Changing a nanobody against a Lacticaseibacillus DUF2187 protein

Our target is a DUF2187 domain-containing protein from Lacticaseibacillus: MDAITRDAIVACAANGNMEHDFIGQVVKVYENSALVQILEHHADDRMNARELLHQVVISLRQMTVMTPGRPAEEEAAEALESVG

Our starting binder is this nanobody, numbered sequentially along its chain: DVQLVESGGGLVQPGGSLRLSCAASGRTISSDTVGWFRQAPGKEREFVVAIDWDGETYDAVSLEGRFTISRDNAKNTVYLQINSLRPEDTAVYYCASAVRLSGVSTFLESDYDYWGQGTLVTVSS

Backbone model:
Amino acid sequence: MDAITRDAIVACAANGNMEHDFIGQVVKVYENSALVQILEHHADDRMNARELLHQVVISLRQMTVMTPGRPAEEEAAEALESVG
Amino acid sequence: DVQLVESGGGLVQPGGSLRLSCAASGRTISSDTVGWFRQAPGKEREFVVAIDWDGETYDAVSLEGRFTISRDNAKNTVYLQINSLRPEDTAVYYCASAVRLSGVSTFLESDYDYWGQGTLVTVSS
Repeated sequence: MDAITRDAIVACAANGNMEHDFIGQVVKVYENSALVQILEHHADDRMNARELLHQVVISLRQMTVMTPGRPAEEEAAEALESVG
Repeated sequence: DVQLVESGGGLVQPGGSLRLSCAASGRTISSDTVGWFRQAPGKEREFVVAIDWDGETYDAVSLEGRFTISRDNAKNTVYLQINSLRPEDTAVYYCASAVRLSGVSTFLESDYDYWGQGTLVTVSS
């Protein structure tokens, strides 16, 4: 099971903002969720996706990695540099 | 002996429109999900659009709604209407099908069972 990191392609479960499962790309990871850029969706979600500007915050529990993103140690290193 | 045959490709001008056809033989596709994928030179094959057996459709955001899929079960054929053509739409377009494929699987080329040989669309620059 791959880690959810920036740039990963993820399958996301339907939620309160998207009525159907969709495919997205991770933009930013938080403690229990991630900001996801919506890439492919059911047509019934076309207006929902537009209202979200094609970006949505999704719980990490509701996504599955399809294509791995940046290595986790790379993200940790970048975060440390920006702080210090 | 299942075949999917794409047709309708060719050279078109930017801003133009084109209709591709995917004719099936050897099986009735009325219970299938049919998807269109494309592969531009030097790039990986990517999802374009799909239609399931109930007529529900599935979109790729990057294509900005310019691609419309429809099915005619009486002719055992699926169509792809491409509008507002751009040079970056230049690619080989493939149709693919699978029985009752649904959900996220509709976006995944590995989940499709039958594939056509492709038809080339070239948009002049």

Every structure and every effect on binding that follows is computed by a model rather than measured.

Let's begin with p.Tyr58Phe, in the binder's CDR2, where the tyrosine rests against the target's His42. All told, this variant is predicted to bind much more weakly than its parent, the starting design. The model cannot place it reliably on the target. Only a hydroxyl has gone, and the contacts don't explain so large an effect, so we keep the tyrosine.

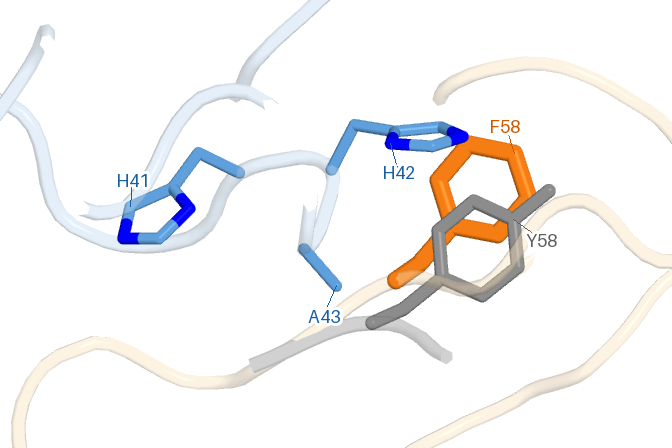
The p.Tyr58Phe change beside target His41, His42 and Ala43, with the old side chain gray, the new one orange and the target's residues blue. Dashes in these pictures mark polar contacts in a single prediction; the text goes by what most predictions agree on, which may be fewer bonds.

Now p.Thr106Val, in CDR3, where the threonine makes no lasting contact with the target. With valine in place, the binder appears in the model to outbind its parent. Valine makes no lasting contact either. Trading a hydroxyl for a methyl may influence how the loop sits, though that is an inference. We carry Val106 forward in a new parent.

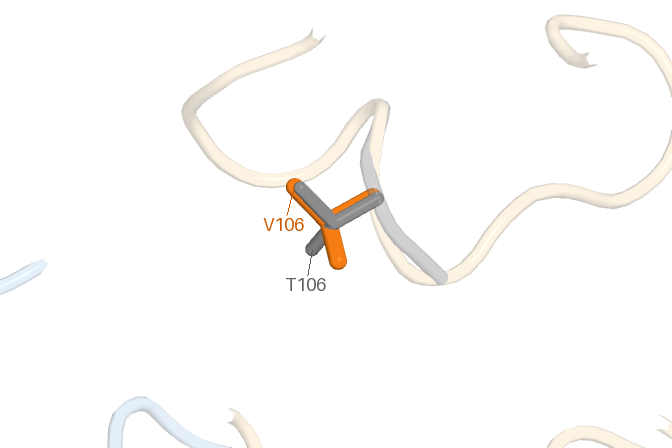
The p.Thr106Val change, with no target residue near enough to draw.

Two residues back is p.Val104Lys. This CDR3 valine nestles against the target's Ala11, Asp21, Phe22 and Ile23. The predicted consequence is greatly weakened binding, and no dependable complex emerges. You might expect lysine to pair with Asp21, but the rest of the patch is largely nonpolar, and a long, charged side chain probably fits it poorly.

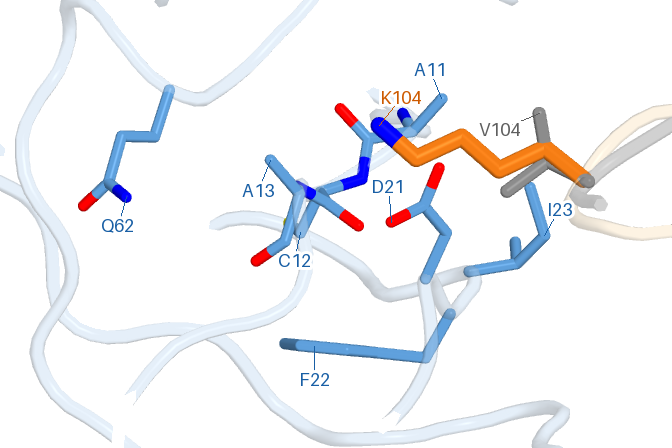
The p.Val104Lys variant laid onto the parent's pose, near target Ala11, Asp21, Phe22 and Ile23.

Here we assess p.Tyr58Glu, which replaces the CDR2 ring lying against the target's His42 with an acid. Its predicted binding is far weaker than the parent's, and the model settles on no clear arrangement. Glutamate offers the histidine no aromatic face, and it brings negative charge toward an already acidic target. Either could contribute.

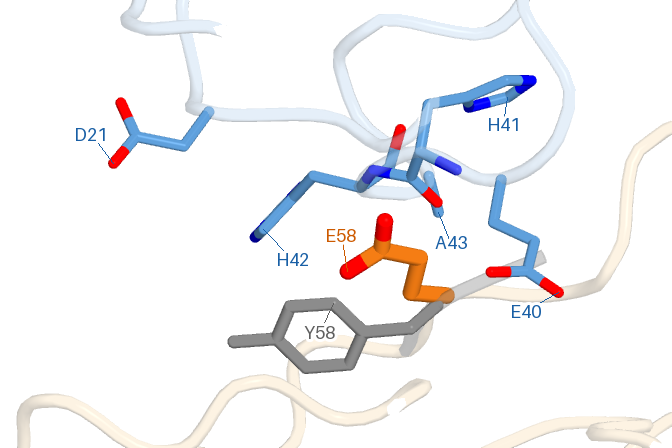
The p.Tyr58Glu variant laid onto the parent's pose, near target Glu40, His41, His42 and Ala43.

What about p.Val104Phe? Again we replace the valine touching the target's Ala11, Asp21, Phe22 and Ile23, this time with a large hydrophobic ring. My read of the prediction is probably a large loss in affinity. The binder's placement becomes uncertain. Taken with the lysine, this suggests that being nonpolar is not enough, and that the site has room only for something compact.

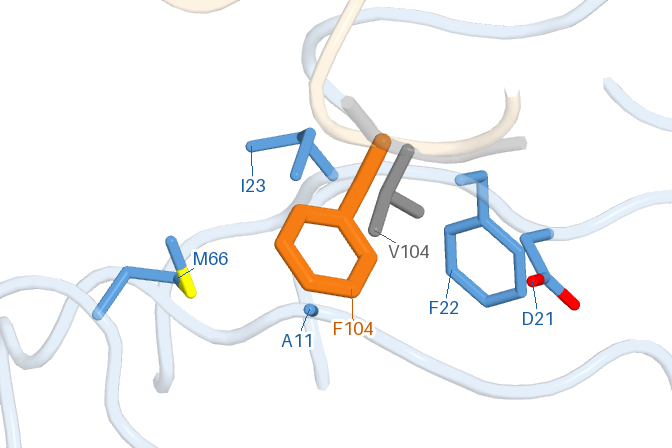
The p.Val104Phe change among target Ala11, Asp21, Phe22, Ile23 and Met66.

Back in CDR2 we have p.Thr57Ile. The threonine's link to the target is a hydrogen bond between its backbone and that of Ala43. All told, the variant is expected to bind much more weakly. The bond survives and isoleucine adds packing against Ala43, but the binder's Asp59 stops leaning on the target's His41. Perhaps the extra bulk nudges this stretch out of its best alignment.

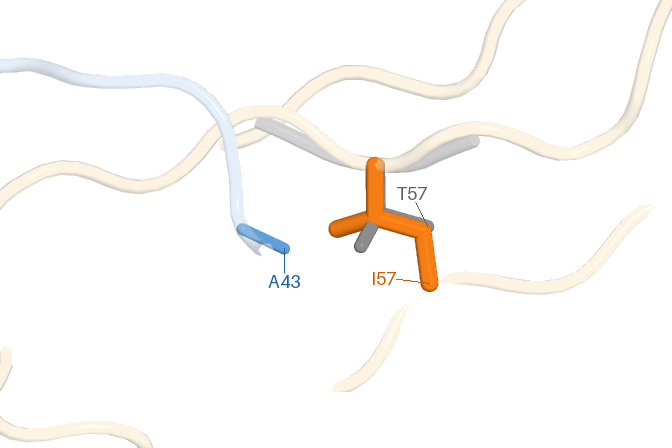
The p.Thr57Ile change next to target Ala43.

At the same position, p.Thr57Trp puts the largest side chain on the residue whose backbone bonds to the target's Ala43. With tryptophan in place, the modelled binder appears to fall far short of its parent. It keeps the backbone bond and lies against both Ala43 and Arg46, so the contacts alone don't explain the loss. Added bulk at the start of this target helix seems to cost more than it earns.

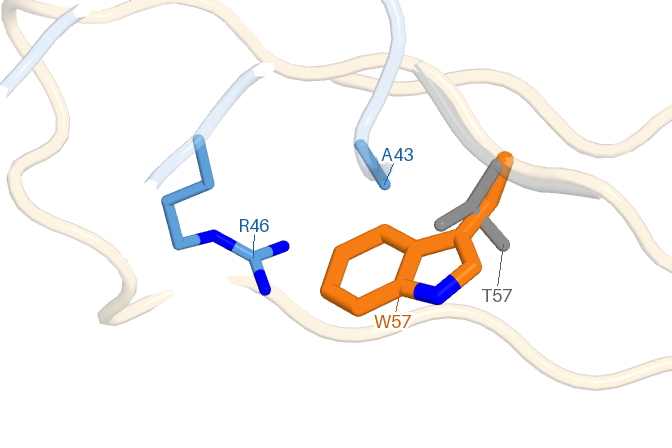
The p.Thr57Trp change beside target Ala43 and Arg46.

Next comes p.Tyr58Ser, which keeps a hydroxyl but removes the ring that meets the target's His42. The computed consequence is sharply weakened binding, without a trustworthy bound structure. Serine is probably too short to cover the histidine. Together with the glutamate result, that points to the ring as something this position needs.

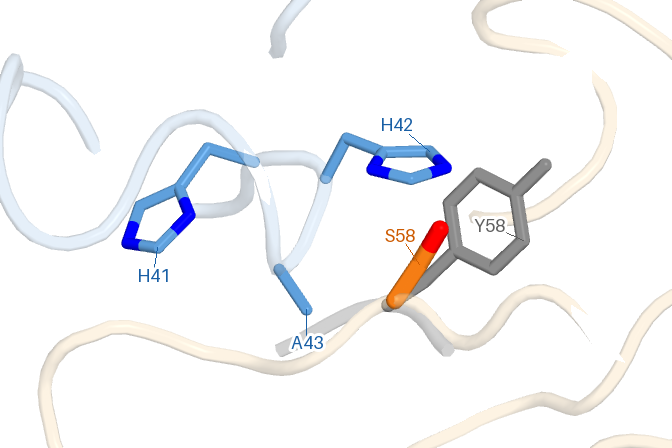
The p.Tyr58Ser change near target His41, His42 and Ala43.

Now we assess p.Ala98Gly + p.Val99Arg + p.Asp111Ser, all at CDR3 positions that have no consistent contact with the target. Predicted binding is on par with the parent's. The new residues stay clear of the target too, which may be why they are tolerated, although opposing effects could be cancelling. We keep the parent.

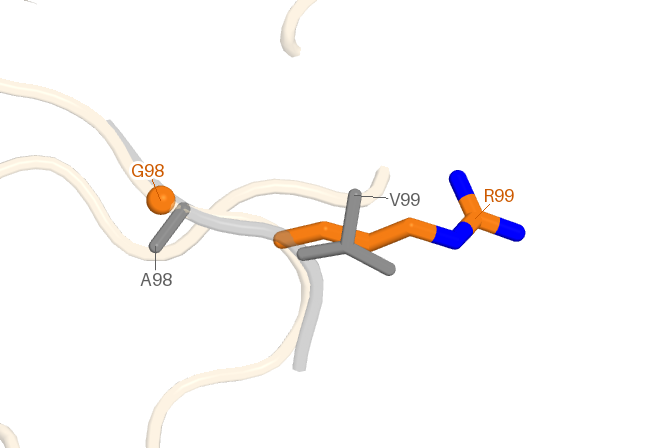
The p.Ala98Gly and p.Val99Arg changes, with no target residue close enough to show.

Consider p.Phe107Tyr. This CDR3 phenylalanine sits against the target's Ile23, Glu40 and His41. Going by the model, my read is probably a loss in affinity. Tyrosine keeps those contacts and adds hydrogen bonds to the backbone of His41 and His42. Why wouldn't that help? A hydroxyl must give up water to enter an interface, and the new bonds may not repay that cost.

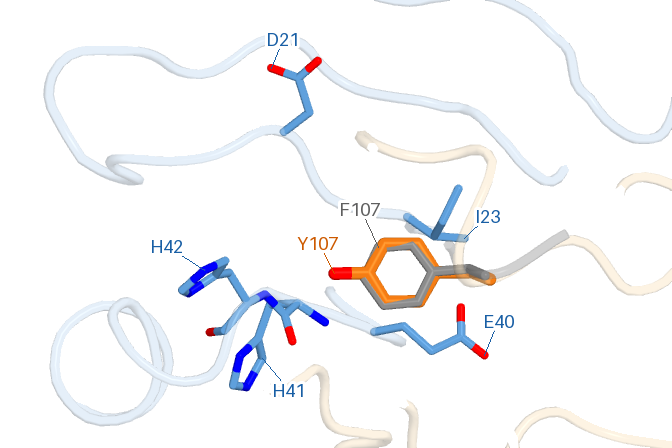
The p.Phe107Tyr change with target Asp21, Ile23, Glu40, His41 and His42.

We return to p.Tyr58Phe, again altering the ring against the target's His42, but now in the parent carrying Val106. All told, this variant is predicted to bind about the same as its parent. Phenylalanine lies against His42 just as tyrosine does, so the hydroxyl looks dispensable here. Yet the same change was very costly in the starting design, a difference the contacts don't explain. Tyr58 stays.

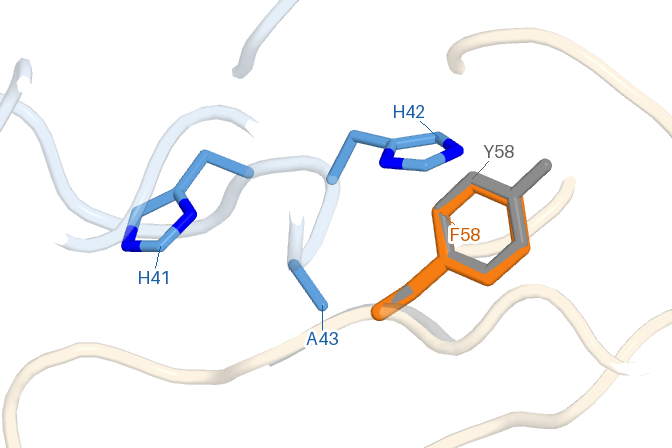
The p.Tyr58Phe change in the Val106 background, beside target His41, His42 and Ala43.

The next variant is p.Val106Gly + p.Phe107Tyr + p.Leu108Ile, a run of CDR3 neighbors. Val106 has no regular partner, Phe107 touches the target's Ile23, Glu40 and His41, and Leu108 touches its Met66. With these changes, the binder appears in the prediction to do far worse than its parent, and it finds no convincing position. Tyr107 is unfavorable on its own. Glycine may also loosen the loop, and isoleucine may meet Met66 differently, but we can't divide the blame.

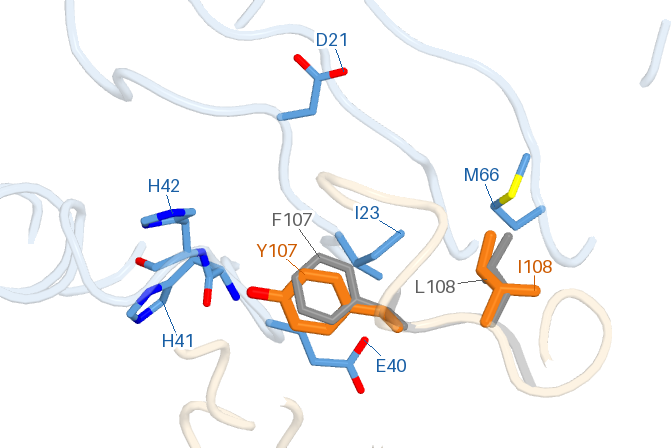
The p.Phe107Tyr and p.Leu108Ile changes, with the variant laid onto the parent's pose, near target Ile23, Glu40, His41 and Met66.

Let's turn to p.Asp59Tyr in CDR2. The aspartate rests against the target's His41, shares a backbone hydrogen bond with it, and forms a salt bridge with Arg46. The predicted consequence is much weaker binding. Tyrosine keeps the backbone bond and touches Ala43, but loses the His41 packing and the salt bridge. The binder's Glu64 now pairs with Arg46, apparently without making up for an acid at position 59.

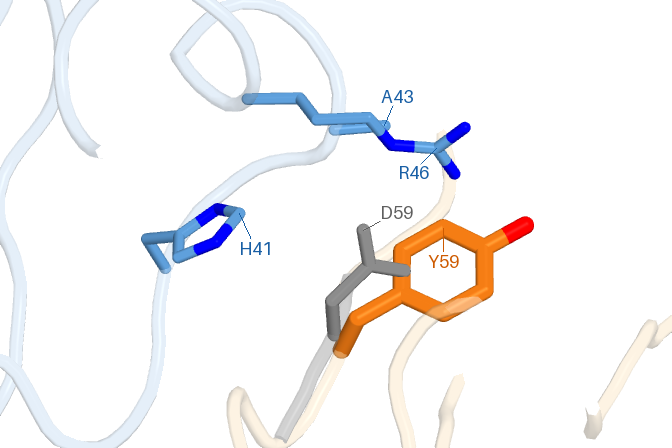
The p.Asp59Tyr change beside target His41, Ala43 and Arg46.

Here the variant under assessment is p.Thr57Ser + p.Tyr58Phe + p.Phe107Tyr. In the parent, Thr57 bonds to the backbone of the target's Ala43, Tyr58 meets His42, and Phe107 meets Ile23, Glu40 and His41. Computed binding is far weaker than the parent's, and the complex is poorly defined. In this background Phe58 alone is neutral and Tyr107 alone is a more moderate loss. Serine may add to the cost, or the changes may combine badly.

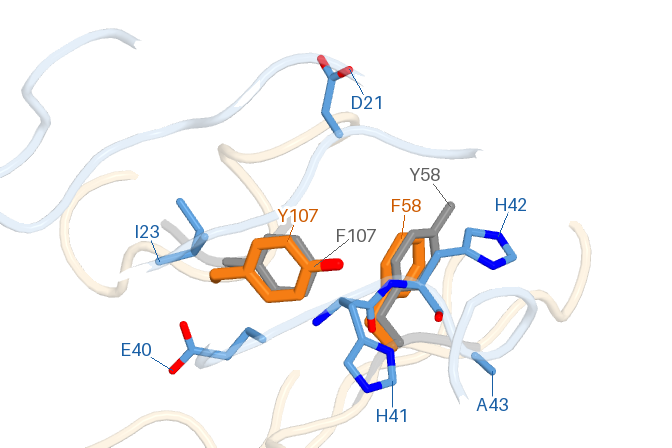
The p.Phe107Tyr and p.Tyr58Phe changes near target Ile23, Glu40, His41, His42 and Ala43.

With p.Asp59Ser, a small neutral residue replaces the acid that contacts the target's His41 and pairs with Arg46. My read of the modelling is probably a steep drop in affinity. Serine retains only the backbone bond to His41, and the binder's Glu64 picks up a hydrogen bond to that histidine. A small side chain and a large one now give similar results, which implicates what both lack: the salt bridge and the packing against His41.

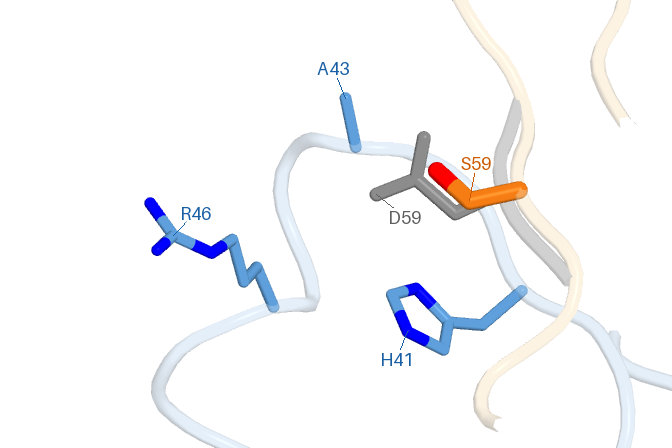
The p.Asp59Ser change beside target His41, Ala43 and Arg46.

Now take p.Glu56Gln + p.Phe107Leu + p.Leu108Phe. Glu56, in CDR2, touches and hydrogen bonds to the target's His42, while lying near the like-charged Asp44. Phe107 contacts Ile23, Glu40 and His41, and Leu108 contacts Met66. All told, the variant is predicted to bind far more weakly, with no credible docking. Glutamine should ease the repulsion, but swapping the CDR3 side chains may spoil the fit of both. None of these changes is tested alone, so the cause stays open.

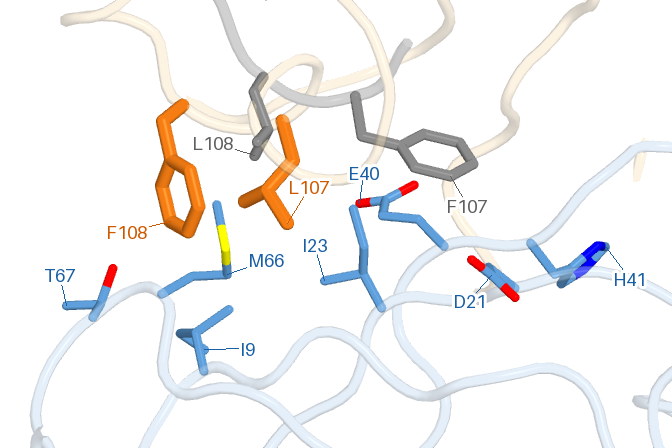
The p.Phe107Leu and p.Leu108Phe changes near target Ile23, Glu40, His41 and Met66.

Then there is p.Asp59Glu, which adds a methylene to the acid that touches the target's His41 and pairs with Arg46. With glutamate in place, the binder appears in the model to outbind its parent. It keeps the backbone bond, the His41 packing and the salt bridge, and it also touches Ala43. The binder's Glu56 is no longer close to the target's Asp44. The longer reach probably lets the charges pair while CDR2 sits more comfortably. Glu59 joins Val106 in the new parent.

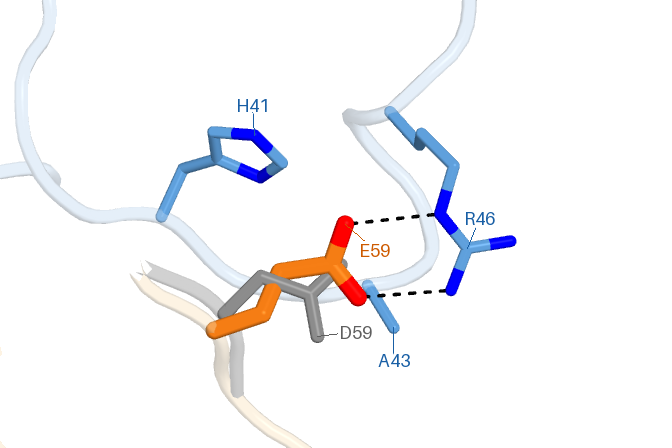
The p.Asp59Glu change beside target His41, Ala43 and Arg46.

We move to p.Asp54Lys + p.Val99Arg + p.Val106Pro, the first in CDR2 and the others in CDR3. None of the old residues is in sustained contact with the target. The predicted consequence is strengthened binding, though the new residues make no such contact either. Extra positive charge may suit this acidic target, and proline may steady the loop ahead of Phe107. But Arg99 also appeared in a neutral variant, and we can't credit any single change. All three go forward.

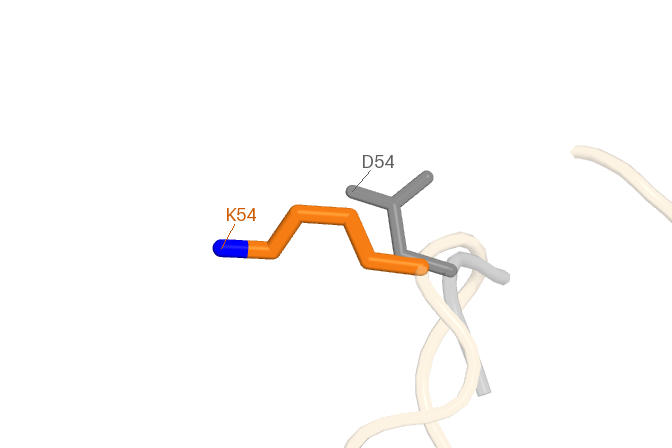
The p.Asp54Lys change, with no target residue within drawing range.

Against that parent we assess p.Glu59Trp. The glutamate bonds to the backbone of the target's His41, rests against His41 and Ala43, and pairs with Arg46. Predicted binding is far weaker than the parent's, and the model no longer places the binder with any assurance. Tryptophan cannot form the salt bridge and may crowd the site, which fits the preference for an acid here. We keep Glu59.

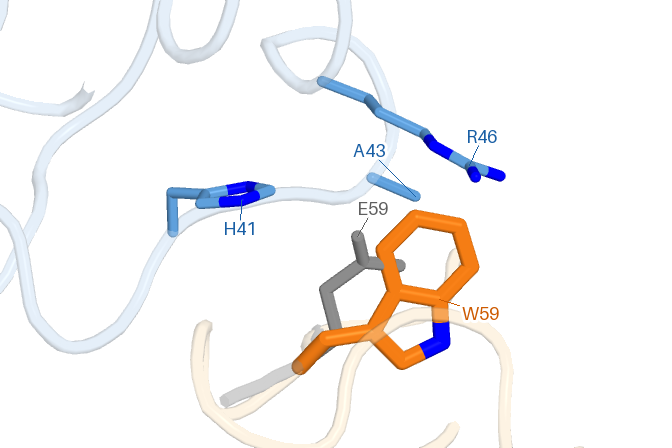
The p.Glu59Trp change near target His41, Ala43 and Arg46.

So the best design overall carries p.Asp54Lys + p.Asp59Glu + p.Val99Arg + p.Thr106Pro relative to the start. It is predicted to bind far more strongly than the starting nanobody, with a confidently modelled interface.

Here is its sequence: DVQLVESGGGLVQPGGSLRLSCAASGRTISSDTVGWFRQAPGKEREFVVAIDWKGETYEAVSLEGRFTISRDNAKNTVYLQINSLRPEDTAVYYCASARRLSGVSPFLESDYDYWGQGTLVTVSS

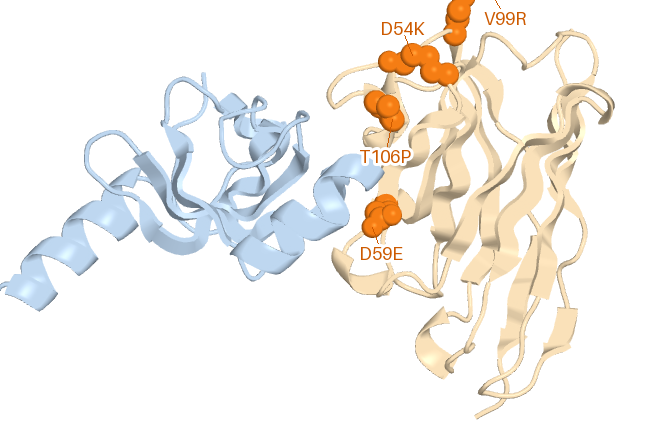
The whole final complex, with the target pale blue, the binder pale orange and the side chains that differ from the start as orange spheres.

What does this target want from a binder? The predictions favor one that follows its strand from Ile38 to His42 and into the helix beyond. Binder residues 57, 59 and 61 make backbone hydrogen bonds to the target's Ala43, His41 and Leu39, respectively. Position 59 does best with an acid facing Arg46, and glutamate is preferred to aspartate. Position 58 favors an aromatic ring against His42, with tyrosine the safer choice, and position 57 favors threonine over bulkier residues. The binder's Glu56 also engages His42, while in the framework Phe47 meets Glu40 and Val61 meets Ile38, Leu39 and His54, though none of those binder residues is changed alone.

In CDR3, the predictions favor a compact valine at 104 against the target's Ala11, Asp21 and Ile23, and phenylalanine at 107 against Ile23, Glu40 and His41. Leu108 covers Met66, and is replaced only in combinations. Positions outside direct contact, particularly 106, offer room for predicted gains. The things to avoid are bulk at 57 and 104, lysine at 104, a hydroxyl on the ring at 107, and losing either the ring at 58 or the acid at 59, even when a replacement brings new contacts.